Target, a putative Fis-like DNA-binding protein from Gammaproteobacteria: MNAKVTPIIAGDTSGSEATRLKQCVREELDNYFATLDGEQPCDLHKLVMCEVEEALIRYLMEYCQENQSRVAAYLGLNRGTLRKRLMDYSISAS

Starting binder, a 66-residue minibinder: SNDLEKELKGMNSEEKMKKIREEHEKAMRGKAKDRKRMRKQLQRLVFVSRDEEVLELAVEYIRELR

Folding the sequences together gives this model.
């Protein structure tokens, strides 16, 4: 008799291989293109990636209690790169 | 990431609308590069804003700045 192990992820209502994050990106882009109503996007790669990166860094700054060395280590970034991102995103380090 | 989005942070909807109209008027009086910059700023605003009035105004101005 096999142990039936089906991954059960709390809050996940989808059985597909598309993660919730991938689904969120699709939903946001569907809304974005619908709102643009035929206008062409500009710099879309930068727009999406910067939005995600800011959220990630804000989360880790809280999680790591503003320890920039630890945040940089978790992200796989050097301290200089992290510090530039903090400035670019106006993330307070207090 | 540009000036407009940052300037609107913390404003209520009416204040945002007023600021967007002011910047649009400046861009319409400016050179082609000023209009292109404003159009890019408005497109970023459409991506990040949850304010229906802001979104409607931004798309209207994007069309005017072609």

The site on the target spans a helical stretch bearing Glu28, Tyr32, Thr35 and Leu36, a loop from Asp37 to Asp43, and a second helical stretch from Lys46 to Arg58, with Tyr89 and Ser90 at its edge. It mixes nonpolar side chains with many acidic ones.

All structures here are computed, as is every verdict on whether a change strengthens, weakens or preserves binding. Mutations are always in the binder, and each mutant is built on the current lead and compared with it. The first lead is the starting design, which cannot be placed reliably on the target.

## Mutant 1: F47R+V48P

Binder Phe47 and Val48, neighbors in helix 3, have no established target contacts. Replacing them with arginine and proline is predicted to impair binding. The placement stays uncertain, so contacts offer no explanation, though proline may disturb the helix.

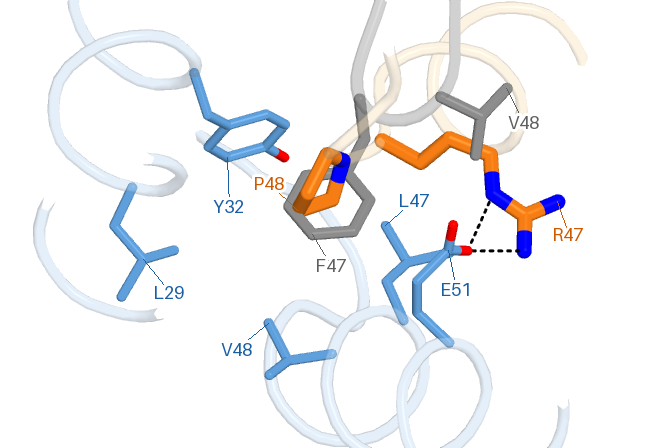
F47R+V48P near target Tyr32, Leu47 and Glu51, with old side chains in gray, new ones in orange and target residues in blue. Only one of the repeated predictions is pictured each time, with dashes for its possible hydrogen bonds; the discussion ignores those that don't recur across predictions.

## Mutant 2: R44M+F47I

Binder Arg44 and Phe47, a turn apart in helix 3 and without known partners, become methionine and isoleucine. The mutant ranks lower. It has no dependable binding mode either. Losing a positive charge could be costly against an acidic site, but the two mutations cannot be separated.

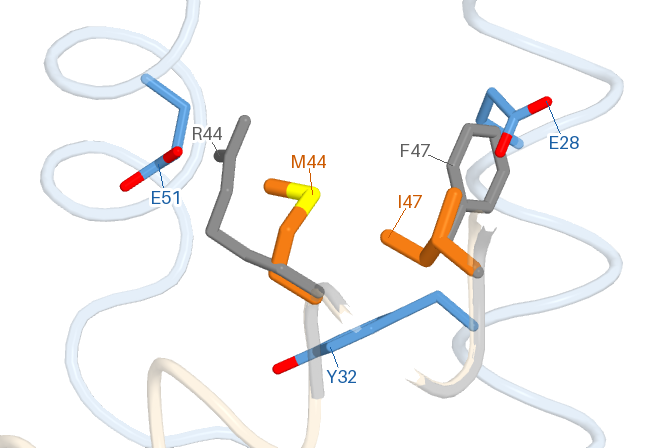
R44M+F47I near target Glu28, Tyr32 and Glu51, with the old binder laid onto the new pose.

## Mutant 3: K40E+F47Y

In helix 3, binder Lys40 has its charge reversed and Phe47 gains a hydroxyl; neither has defined contacts. The predicted effect is negative. The complex remains unsettled, and a poorer charge match with the target is only a possible cause.

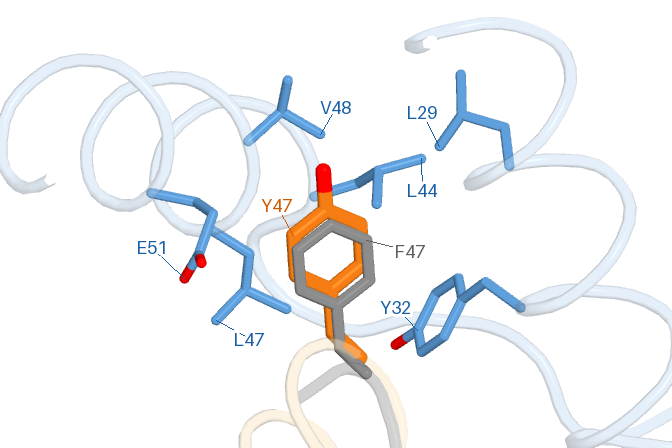
F47Y near target Tyr32, Leu47, Val48 and Glu51.

## Mutant 4: K40G+V48F

Binder Lys40 loses its side chain and Val48 becomes aromatic, again with no known contacts to give up. Predicted binding is about the same. The binder still finds no clear position, so the result says little about either residue, and the starting design remains the lead.

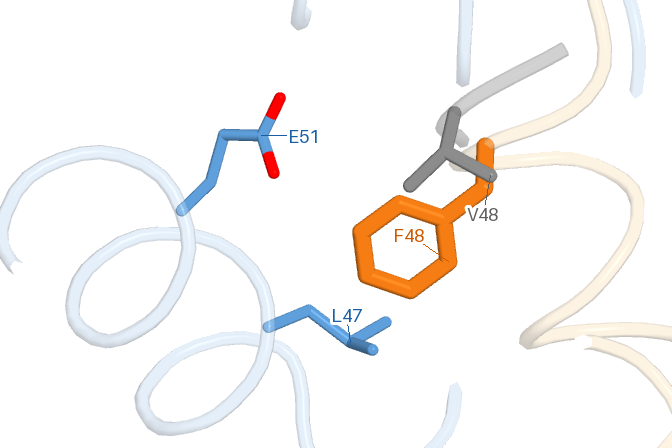
V48F near target Leu47 and Glu51.

## Mutant 5: R63F

Binder Arg63, in helix 4, has no assignable partner and becomes phenylalanine. This mutant is predicted to bind worse. With the placement still in doubt, the most that can be inferred is that a charged side chain may suit this position better than a nonpolar ring.

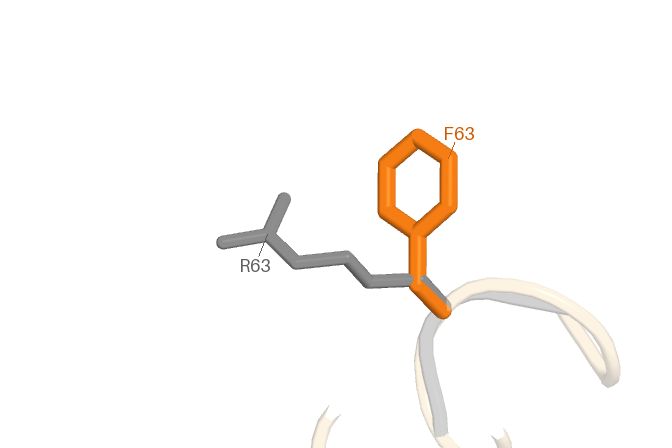
R63F, with the old binder laid onto the new pose and no target residue close enough to draw.

## Mutant 6: R39N+K40Y

Two adjacent basic residues in binder helix 3, Arg39 and Lys40, become asparagine and tyrosine. Neither has reliable contacts beforehand. The mutant is predicted to bind far better and becomes the current lead.

The binder now has a defined position. Its Tyr40 lies against target Asp43, Lys46 and Leu47, while its Asn39 just grazes target Cys42. A ring plausibly covers the leucine and the lysine's hydrocarbon stem well, and it avoids putting a positive charge beside that lysine. The credit still belongs to the pair.

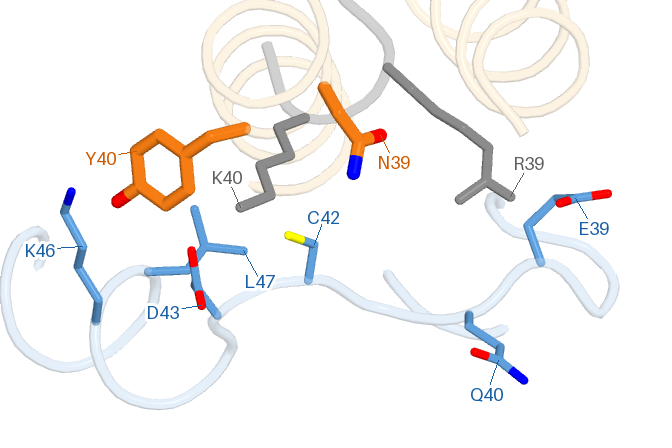
R39N+K40Y with target Cys42, Asp43, Lys46 and Leu47.

## Mutant 7: V59S

Binder Val59, in helix 4, rests against target Thr35. With serine in its place, predicted binding is weaker.

Ser59 hardly reaches the threonine. Elsewhere, binder Val46 loses contact with target Leu36, and binder Arg63 loses its salt bridges to target Asp37 and Glu39. The valine's nonpolar bulk probably helps seat helix 4, supporting interactions beyond its own.

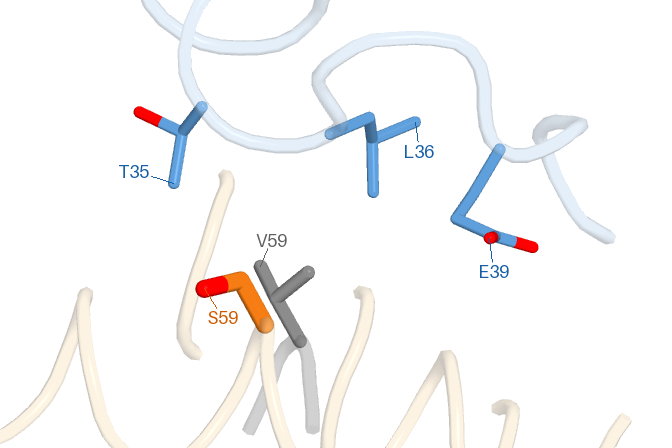
V59S with target Thr35, Leu36 and Glu39.

## Mutant 8: L55M+R63Q

Both positions are in binder helix 4. Leu55 touches target Thr35, while Arg63 forms salt bridges with target Asp37 and Glu39 and lies along the latter. The mutant ranks lower than the current lead.

Binder Met55 keeps the threonine contact, and binder Val48 newly meets target Glu51. Gln63 still touches target Glu39 but, being neutral, cannot form salt bridges. Their loss is the likelier cause and fits the R63F result, although the methionine may contribute.

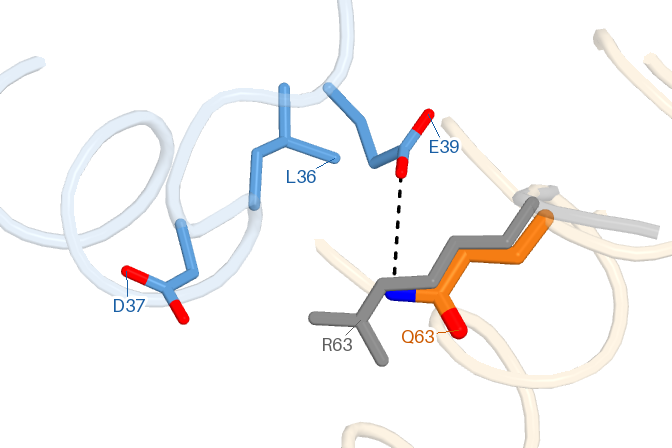
R63Q with target Leu36, Asp37 and Glu39.

## Mutant 9: N39V+R50N

Binder Asn39 makes glancing contact with target Cys42, and binder Arg50, in the loop after helix 3, forms a salt bridge with target Glu28. Changing them to valine and asparagine is predicted to impair binding.

Val39 is just as marginal, and Asn50 has no lasting partner. Binder Gln43, Arg63 and Arg66 gain hydrogen bonds to the backbone of the target loop, but Gln43 stops packing against target Cys42 and binder Phe47 leaves target Glu28. The new bonds apparently fail to repay the lost salt bridge and packing.

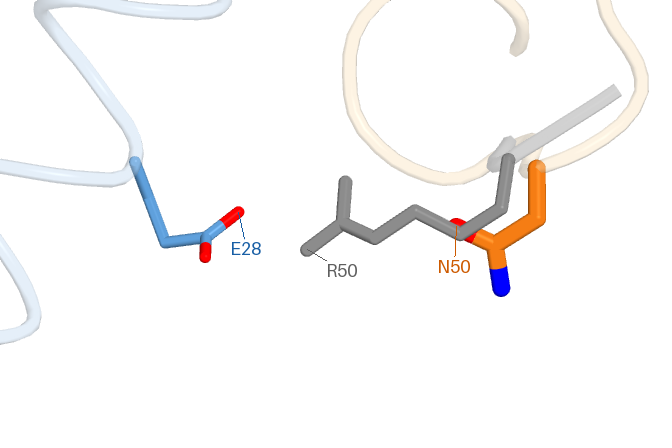
R50N with target Glu28.

## Mutant 10: Q43W+I62N

Binder Gln43, in helix 3, hydrogen-bonds to target Tyr32 and the backbone of target Gln40, and sits against target Pro41 and Cys42. Binder Ile62, in helix 4, leans on target Glu39. The predicted effect of the two mutations is strongly negative.

The binder no longer holds a definite position. Tryptophan may be too large for the space beside the loop, and asparagine removes a nonpolar contact. Either could be responsible.

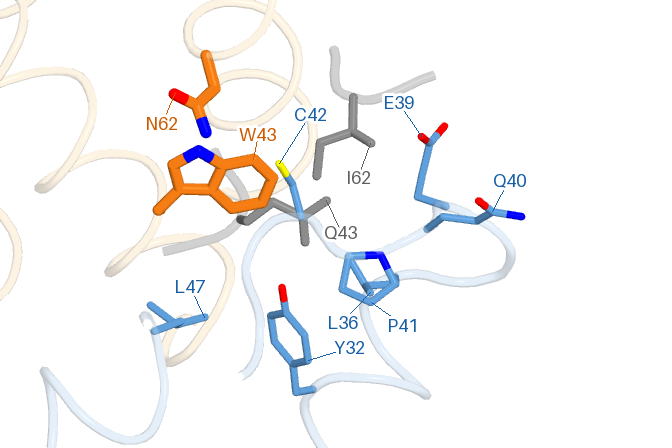
Q43W+I62N with target Tyr32, Glu39, Gln40, Pro41 and Cys42.

## Mutant 11: Y40D

Binder Tyr40, which covers target Asp43, Lys46 and Leu47, becomes aspartate. The mutant is predicted to bind far worse.

The ring's contacts disappear, and Asp40 puts a negative charge close to target Asp43. This single mutation shows that position 40 matters greatly in the model, probably through both lost packing and added repulsion.

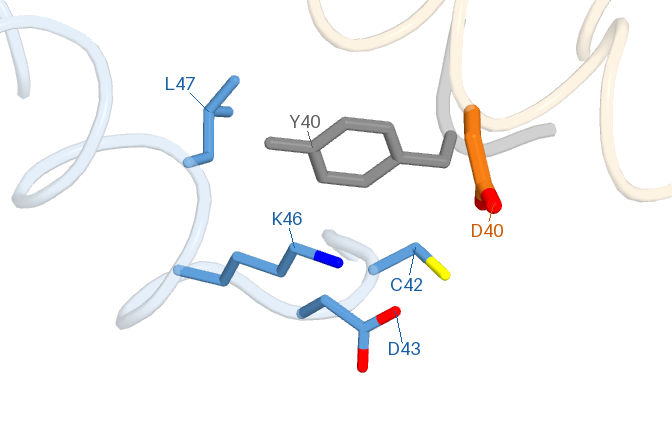
Y40D with target Cys42, Asp43, Lys46 and Leu47.

## Mutant 12: K6R+L55F

Binder Lys6, in helix 1, forms a salt bridge with target Glu54 while lying near the like-charged target Arg58. Binder Leu55 touches target Thr35. With arginine and phenylalanine at these positions, predicted binding is much weaker.

The placement becomes unreliable, leaving no contacts to explain why. Both mutations keep the general chemistry but add bulk, so crowding is one possibility.

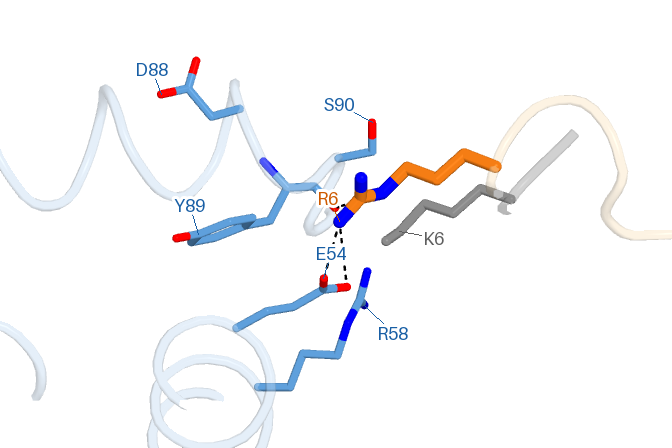
K6R with target Glu54, Arg58, Tyr89 and Ser90.

## Mutant 13: Q43H

Binder Gln43, with its hydrogen bonds to target Tyr32 and the Gln40 backbone and its packing against target Pro41 and Cys42, becomes histidine. This is predicted to improve binding, and the mutant becomes the current lead.

His43 gives up the backbone bond, keeps the other contacts and also reaches target Leu36. A compact polar ring seems to fill this space more fully while still bonding to the tyrosine. The much larger tryptophan may have overfilled it, though that was never tried alone.

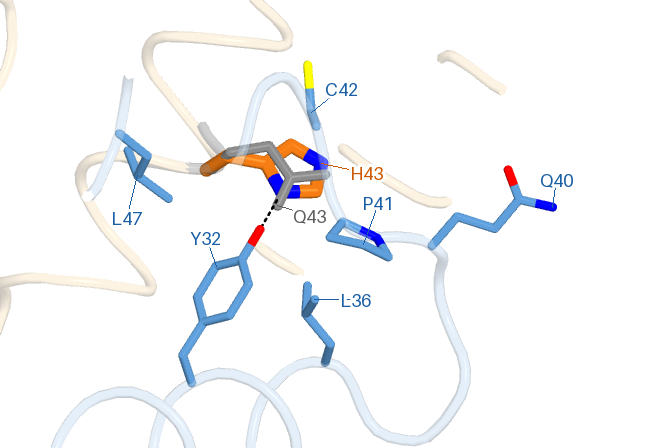
Q43H with target Tyr32, Leu36, Pro41 and Cys42.

## Mutant 14: Y40E+I62F

Binder Tyr40, against target Asp43, Lys46 and Leu47, becomes glutamate. Binder Ile62, against target Glu39, becomes phenylalanine. The mutant ranks far lower.

No trustworthy binding mode survives. As with Y40D, an acid replaces the ring near target Asp43, which could be enough to explain the drop. The effect of Phe62 remains unknown.

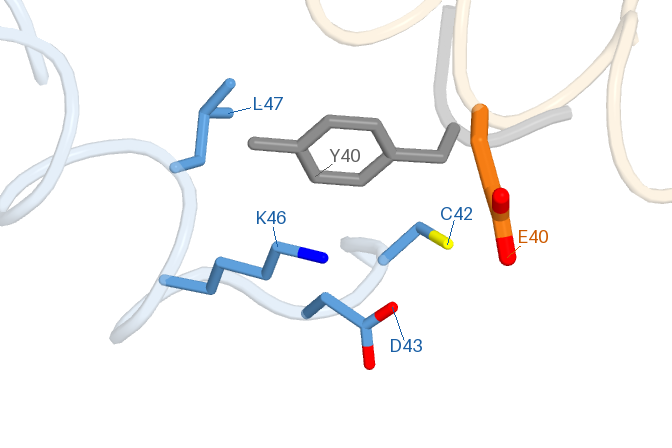
Y40E with target Cys42, Asp43, Lys46 and Leu47.

## Mutant 15: K6G+I62H

Binder Lys6, paired with target Glu54 and close to target Arg58, becomes glycine, while binder Ile62, touching target Glu39, becomes histidine. The pair is predicted to impair binding severely.

Gly6 makes no persistent contact and may loosen helix 1. His62 stays against target Glu39 and adds a hydrogen bond to it, but binder Arg63 loses its salt bridge to target Asp37. The lost charge pairs probably outweigh the new bond, though neither mutation can be blamed alone.

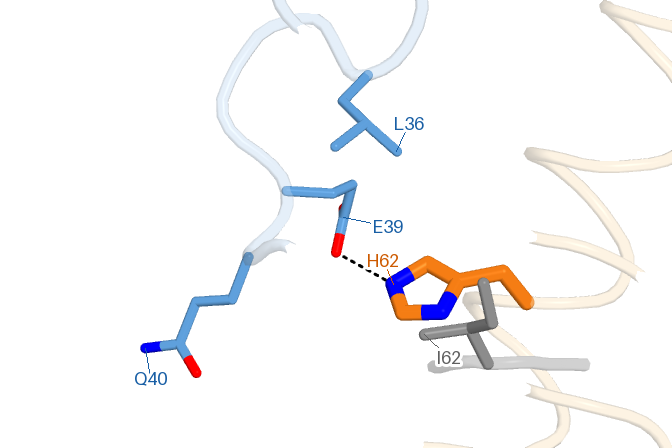
I62H with target Leu36, Glu39 and Gln40.

## Mutant 16: N39Y+F47L

In binder helix 3, Asn39 only brushes target Cys42, whereas Phe47 spreads over target Glu28, Tyr32, Leu47, Val48 and Glu51. With tyrosine and leucine in their places, predicted binding is stronger, and this mutant becomes the current lead.

Binder Tyr39 now rests properly against target Cys42, and binder Arg66 gains contact with target Glu39. Binder Leu47 keeps only target Tyr32 and Leu47. The gain may come from better coverage of the cysteine, from withdrawing a nonpolar ring from the glutamates, or from both. Earlier replacements at position 47 ranked lower, but each came with another mutation in a binder of uncertain placement.

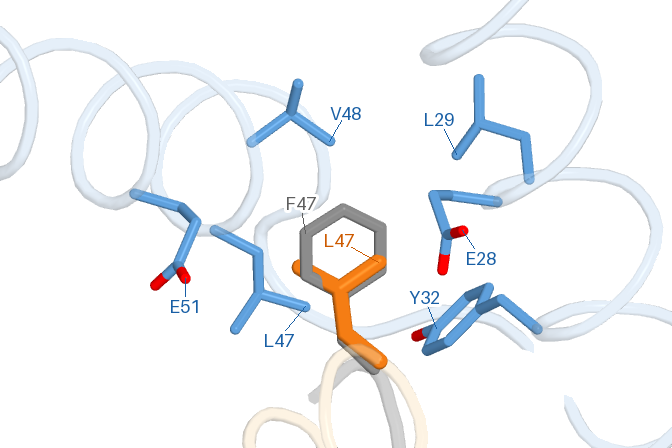
F47L with target Glu28, Tyr32, Leu47, Val48 and Glu51.

## The best design

Mutant 16 is the best overall, carrying R39Y+K40Y+Q43H+F47L relative to the start. It is predicted to bind far better than the starting design, and its interface is modelled with confidence.

Final binder: SNDLEKELKGMNSEEKMKKIREEHEKAMRGKAKDRKRMYYQLHRLVLVSRDEEVLELAVEYIRELR

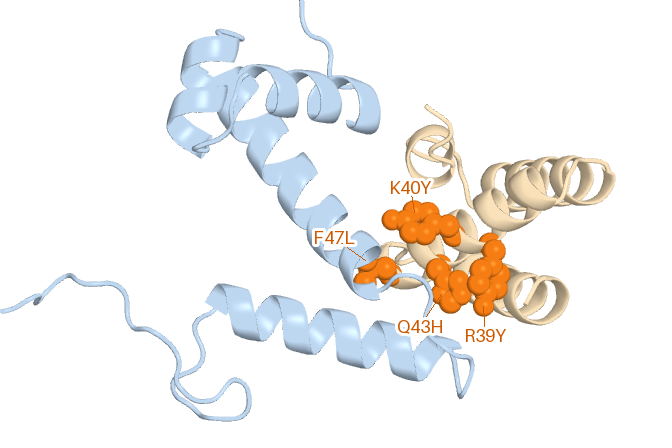
The final complex, with the target in pale blue, the binder in pale orange and side chains that differ from the start as orange spheres.

## What this target wants

The predictions favor an interface centered on binder helix 3. The clearest preferences are tyrosine at position 40, covering target Cys42, Asp43, Lys46 and Leu47, and histidine at 43, bonding to target Tyr32 and fitting against Leu36, Pro41 and Cys42. Tyrosine at 39 and leucine at 47 are favored as a pair. Binder Val46 adds nonpolar contact with target Tyr32, Thr35 and Leu36.

In helix 4, the predictions favor keeping the aliphatic side chains: Leu55 and Val59 against target Thr35, and Ile62 against target Glu39. Only Val59 was changed on its own.

Around this core, basic binder residues meet the target's acids: Lys6 with Glu54, Arg44 with Glu51, Arg63 with Asp37 and Glu39, and Arg66 with Glu39.

The predictions argue against an acid at binder position 40, a small polar residue at 59 and loss of the charge at 63. Paired mutations also suggest caution about very large side chains at 43 or 55 and about replacing Lys6 or Arg50. In these models, extra hydrogen bonds do not make up for lost salt bridges and packing.